Biochemist: The target is the small peptidoglycan-associated lipoprotein from Paenibacillus.

Target sequence: MRKLLLLALLVTLITGCSSNDREKAIDYLVKNQTNDVTVIVFGDKPSERSYIIDLQKNLQYINENLRTDNPIANVSYIDVSEKQQYNLEEIFKIQTYPHIIVFEKNQIVLEAQTPDEIVRFYEKEK

Starting minibinder: DLEEMERKQEIALERAFKREPKNSDEFFEALYDEMEKVMKEGGYQFSFYFNWYLIKKYLKLFN

Structural biologist: Every structure and binding outcome here is computed rather than measured.

Biochemist: Does L2F+F46L+F50I make the binder bind the target better?

Structural biologist: No, it is predicted to bind worse. Binder F2 still meets target N32, and binder L46 gains target S76 and I78. But the binder's strand loses packing: I50 misses target L59, which the phenylalanine reached, and neighbouring F48 leaves target L55 and V75. The starting design remains the running best.

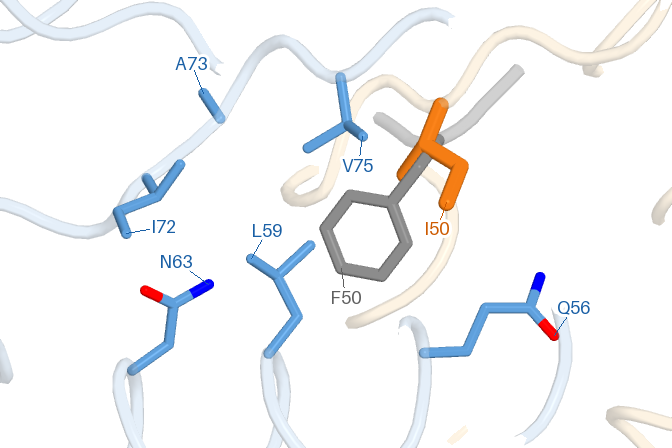
F50I near target Q56, L59 and V75, with the old side chain gray, the new one orange and target residues blue. Only one of the repeated predictions is pictured each time, with dashes for its possible hydrogen bonds; the text counts only contacts that most of the models share.

Biochemist: True or false: F48I+Y49L+F50S strengthens binding.

Structural biologist: False; predicted binding gets weaker. Binder F48 and F50 lie against the target's helix around Q56 while their backbones hydrogen-bond to its strand at Y77 and V75. The replacements lose both the helix contacts and that pairing, which L49 meeting target S76 apparently cannot offset.

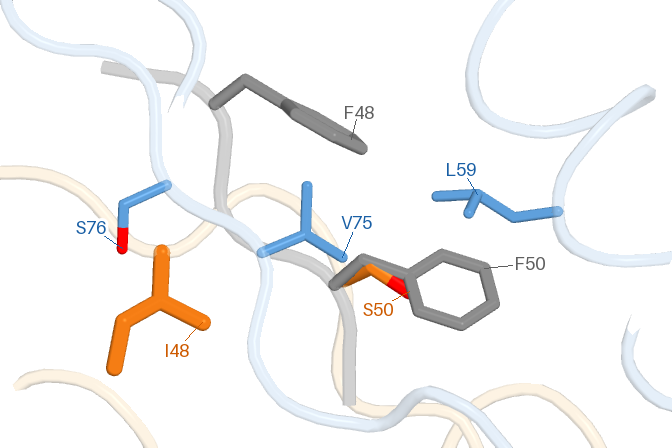
F48I and F50S near target L59, V75 and S76, with the old binder laid onto the new pose.

Biochemist: Would you keep F50Y+N51S+L59K or drop it?

Structural biologist: Drop it; predicted binding suffers badly. Binder Y50 keeps the phenylalanine's contacts, but K59 only grazes target Q60, where leucine sat snugly, and binder F48 loses much of its packing. Burying a hydroxyl may also cost something, though no substitution can be blamed alone.

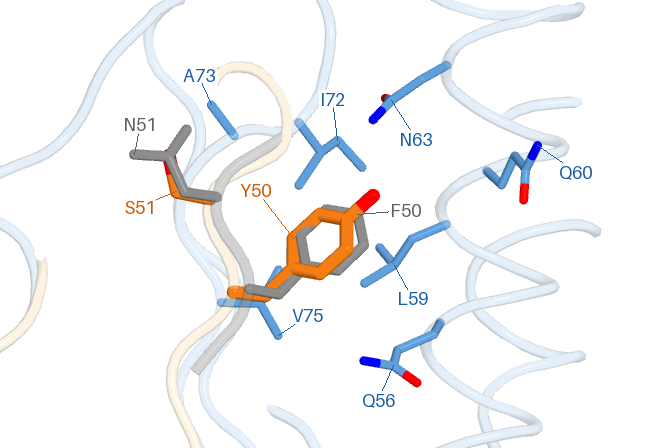
F50Y and N51S near target Q56, L59, A73 and V75.

Biochemist: Might F50L alone be expected to bind more poorly?

Structural biologist: Yes, poorer binding is expected. Leucine keeps the backbone bond to target V75 and touches target Q56, but no longer nestles against L59 or V75. Binder F48 loosens too. I infer that this hydrophobic site needs the ring's reach and breadth.

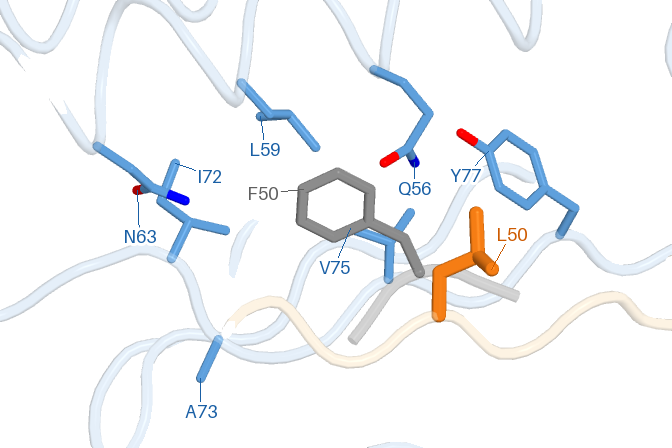
F50L near target Q56, L59 and V75.

Biochemist: How would you characterise the impact of E29D+F50I+L59F on the bound state?

Structural biologist: The modelled complex is destabilised. In binder helix 2, D29 gains a salt bridge to target R49 but gives up target I53. Binder I50 retains only its backbone bond, and F59 merely brushes target Q60. Lost packing seems to outweigh the new charge pair.

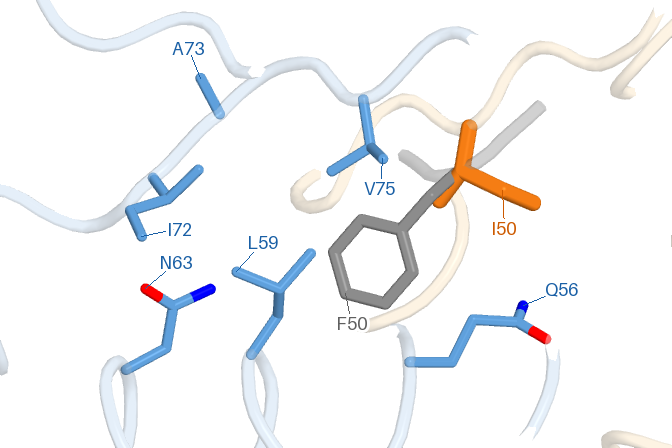
F50I near target Q56, L59 and V75.

Biochemist: In deciding what to keep, should we expect D33Y+F46Y+Y53V to bind worse than the running best?

Structural biologist: Yes, far worse, and the prediction cannot place the binder reliably. The substitutions remove binder D33's salt bridge to target R49 and the Y53 ring beside target T34, P71 and A73. Without a trustworthy structure, the cause stays open.

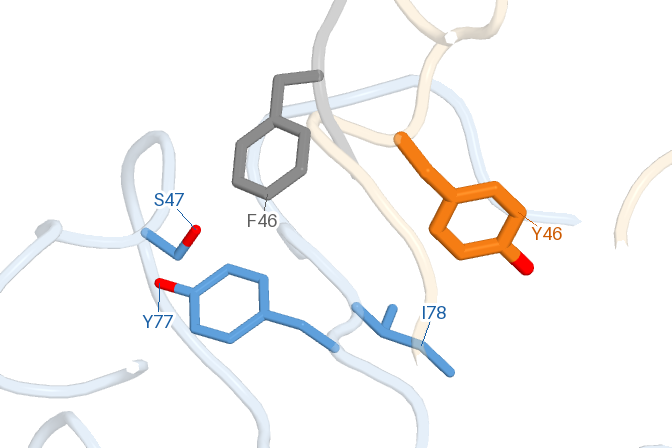
F46Y near target S47, Y77 and I78, with the variant laid onto the earlier design's pose.

Biochemist: Does S24T improve binding?

Structural biologist: No, predicted binding stays about the same. Serine and threonine at this spot in binder helix 2 both only skim target Q60, so the extra methyl seems to add little. We stay with the starting design.

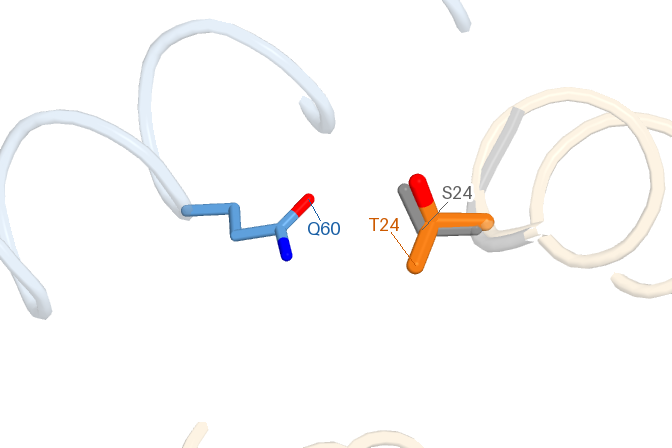
S24T near target Q60.

Biochemist: True or false: F28H+E29L+F48L tightens binding.

Structural biologist: False; binding is predicted to weaken. Binder H28 hydrogen-bonds to target Q56 but lacks the phenylalanine's contacts with K57 and Q60. Binder L29 spreads over target R49, I52 and I53, while L48 loses the ring's packing and its backbone bond to target Y77. The aromatic losses probably dominate.

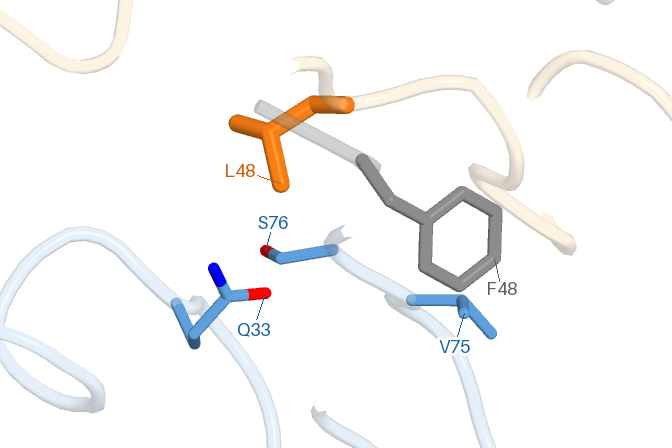
F48L near target Q33, V75 and S76, with the old binder laid onto the new pose.

Biochemist: Keep or drop D25L+F48Y+Y53L?

Structural biologist: Drop it; predicted binding falls sharply. Binder L25 cannot form the aspartate's salt bridge to target K57. Binder Y48 holds target I52 and Y77 but loses L55, Q56 and V75, and binder L53 hardly reaches target T34 and P71. Any of these could contribute.

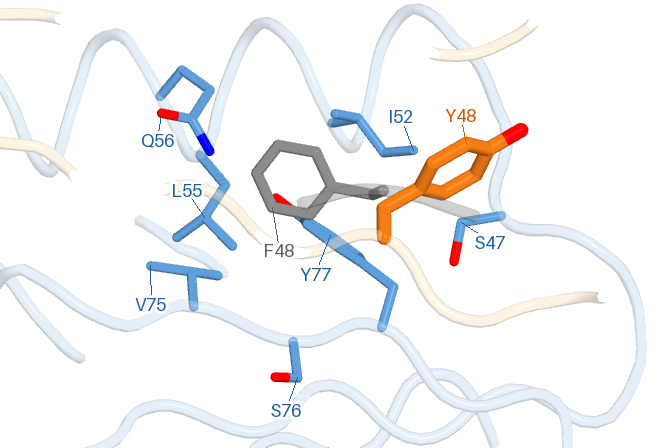
F48Y near target I52, L55, Q56, V75 and Y77.

Biochemist: Might M5A+W52Y+Y53P bind more poorly?

Structural biologist: Yes, much poorer binding is expected. Binder position 5 makes no lasting contact either way. In helix 3, Y52 loses the tryptophan's reach to target Q60 and E64 and its backbone bond to A73. Binder P53 sheds the tyrosine's packing and may distort the neighbouring backbone.

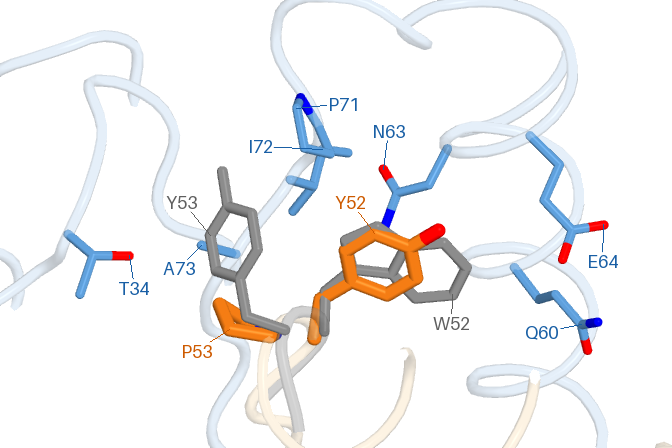
W52Y and Y53P near target Q60, N63, E64, P71 and A73.

Biochemist: What does D25E+Y32F+Y53N do to the bound state?

Structural biologist: Its predicted stability is essentially unaltered, so we do not adopt it. Binder E25 preserves the salt bridge to target K57, and F32 still covers target R49 and I52, suggesting the hydroxyl is dispensable. Binder N53 loses its target contacts, so that ring does not look essential either.

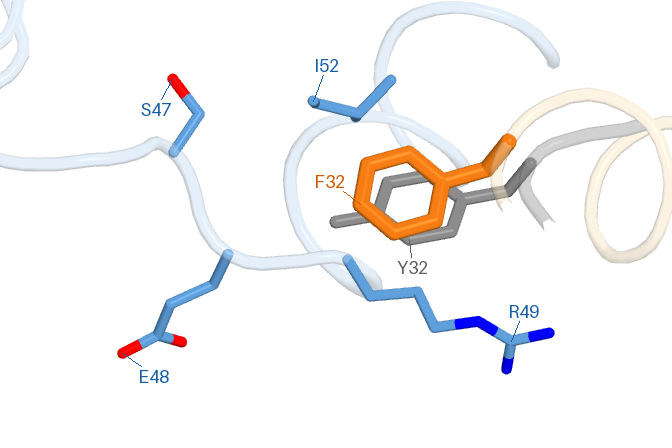
Y32F near target R49 and I52.

Biochemist: Should E29Q+F48Q+W52F bind worse than the running best?

Structural biologist: Yes, worse in the prediction, and the binder shifts position. Its F52 settles toward target Q56, L59 and V75, abandoning the tryptophan's site around N63 and E64. Binder Q48 keeps only target Y77, and Q29 loses its hydrogen bond to target R49's backbone. The original side chains may help fix the binder's placement.

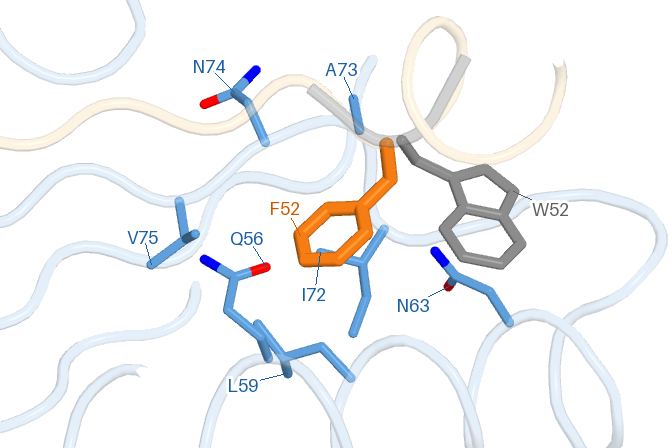
W52F near target Q56, L59, A73 and V75.

Biochemist: Does S47E make it bind better?

Structural biologist: Yes, predicted binding goes up, and this becomes the running best. The serine, on the binder's strand, only grazed target Y77. Glutamate lands near target E82, a like charge, while binder Y53 trades target T34 for a hydrogen bond to N35. These contacts do not readily explain the gain.

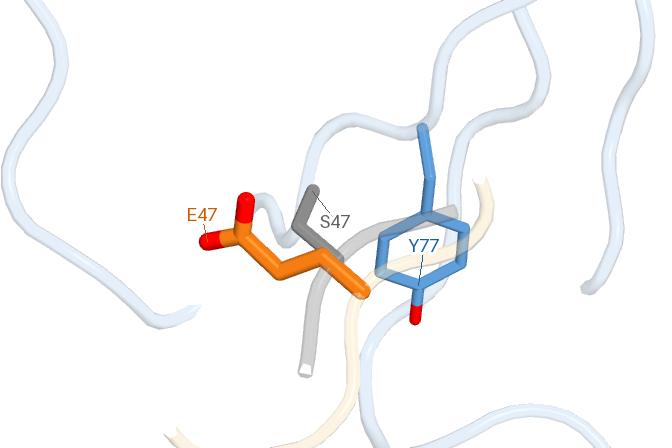
S47E near target Y77.

Biochemist: True or false: adding F28Y+F46G+I55L strengthens binding.

Structural biologist: True, predicted binding improves, so all three carry forward. Binder Y28 keeps target Q56 and K57, adds I53 and hydrogen-bonds to Q60. Loop residue 46, previously out of contact, now bonds backbone to backbone with target D79; glycine's flexibility may let the strand pairing extend. Binder L55 just brushes target Q56, and E47 is no longer close to target E82. The credit cannot be divided.

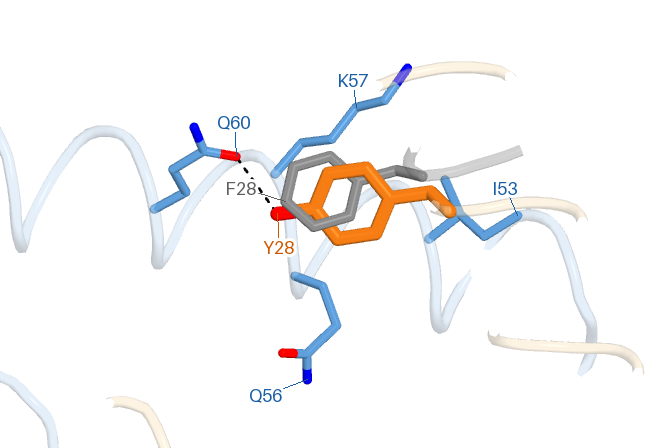
F28Y near target I53, Q56, K57 and Q60.

Biochemist: Would you keep M5I+N51D+L59N?

Structural biologist: Drop it; predicted binding suffers greatly. Binder I5 stays off the target, D51 loses the asparagine's hydrogen bond to target N74, and N59 scarcely meets target Q60. Binder F48 also loses its backbone bond to target Y77, suggesting that the strand pairing frays.

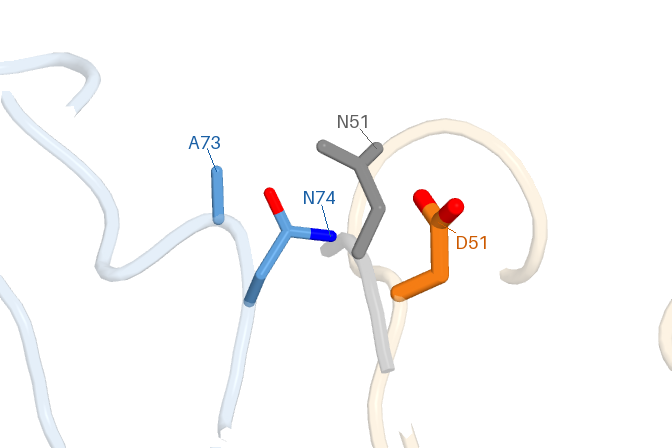
N51D near target A73 and N74.

Biochemist: Might D33M+Y49L+L59S be expected to bind more poorly?

Structural biologist: Yes, far poorer binding is expected. Binder M33 touches target R49 but cannot pair with its charge. Binder L49 stays against target N74 without the tyrosine's hydrogen bond, and S59 leaves target Q60. Each removes an interaction, so the damage may be cumulative.

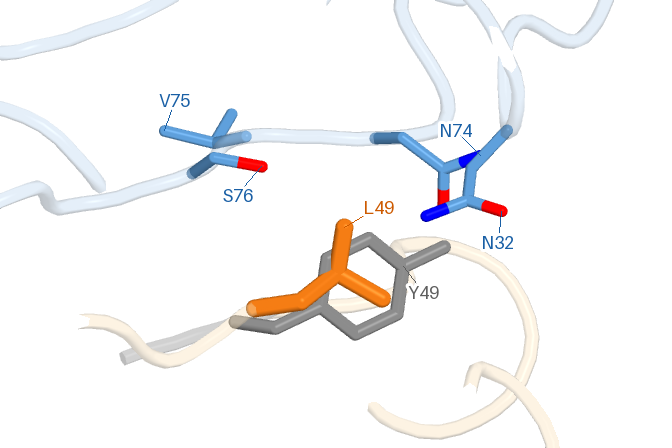
Y49L near target N74 and S76.

Biochemist: How does Y49R+F50L+N51D affect the bound state?

Structural biologist: It is predicted to be destabilised. Binder R49 and D51 both maintain hydrogen bonds to target N74, and the arginine adds one to target N32's backbone. But binder L50 loses target I52 and Y77. Since F50L also hurt on its own, it is the likeliest cause.

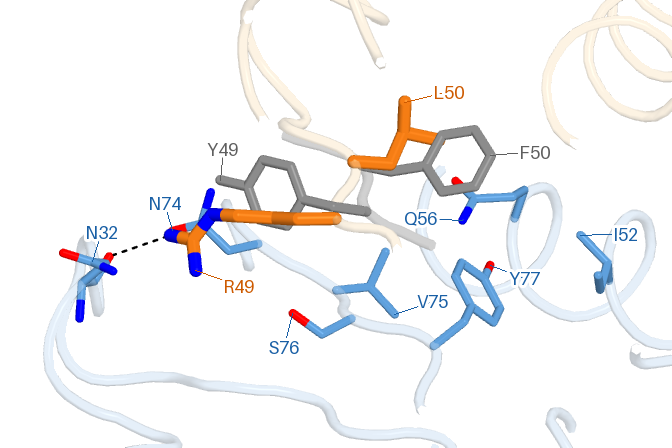
F50L and Y49R near target N32, I52, Q56, N74 and Y77.

Biochemist: Should Q9E+S24Q+K56A bind worse than the running best?

Structural biologist: No, it is predicted to bind better, and takes over as the running best. Binder Q24 hydrogen-bonds to target Q60, which the shorter serine did not, and binder E47 settles against target S76 and I78. Positions 9 and 56 of the binder stay off the target. Glutamine's reach is a plausible reason, though it is not isolated.

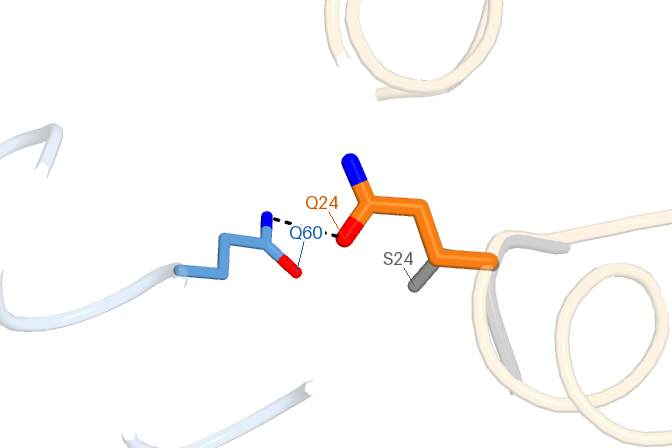
S24Q near target Q60.

Biochemist: Does Y28N+F50P+L55I improve binding?

Structural biologist: No, predicted binding is far worse, with no dependable placement of the binder. It loses the rings that met the target's helix around Q56, and proline lacks the backbone NH used in strand pairing, which could disrupt the link to target V75. That is inference, and the running best stands.

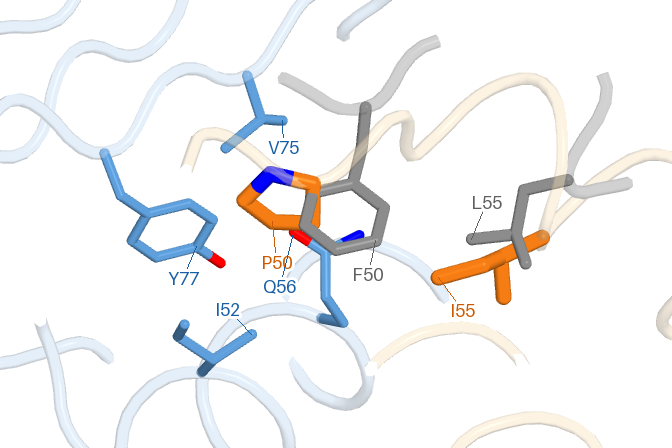
F50P and L55I near target I52, Q56, V75 and Y77, with the variant laid onto the earlier design's pose.

Biochemist: Which design comes out best overall?

Structural biologist: The one carrying Q9E+S24Q+F28Y+F46G+S47E+I55L+K56A. It is predicted to bind far better than the start, with a confidently modelled interface.

Its sequence is: DLEEMERKEEIALERAFKREPKNQDEFYEALYDEMEKVMKEGGYQGEFYFNWYLLAKYLKLFN

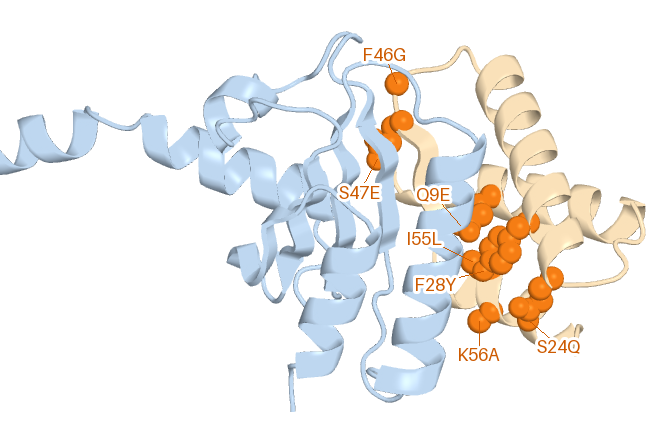
The whole final complex, with the target pale blue, the binder pale orange and side chains that differ from the start as orange spheres.

Biochemist: So what does this target want from a binder?

Structural biologist: The predictions favor a strand paired along the target's, with binder G46, F48, F50 and W52 bonding to the backbones of target D79, Y77, V75 and A73. They favor phenylalanines at binder 48 and 50, against target I52 and Y77, and tryptophan at 52, spanning target Q60, N63, E64 and P71. Between them, polar groups at binder 49 and 51 suit target N74, and binder E47 ends up forming a salt bridge with target K31.

Along the target's helix, they favor binder acids at 25, facing K57, and at 29 and 33, facing R49, plus a ring at 32 over R49 and I52. Target Q60 takes hydrogen bonds from binder Q24 and Y28 and packing from binder L59.

Avoid shrinking the binder's F48, F50 or W52, putting proline in or beside its strand, or neutralising its acids. Even tyrosine at 48 or 50 appears only in designs predicted to be weaker, as does every replacement of binder L59. Most of these warnings rest on combined substitutions; only F50L shows its cost alone.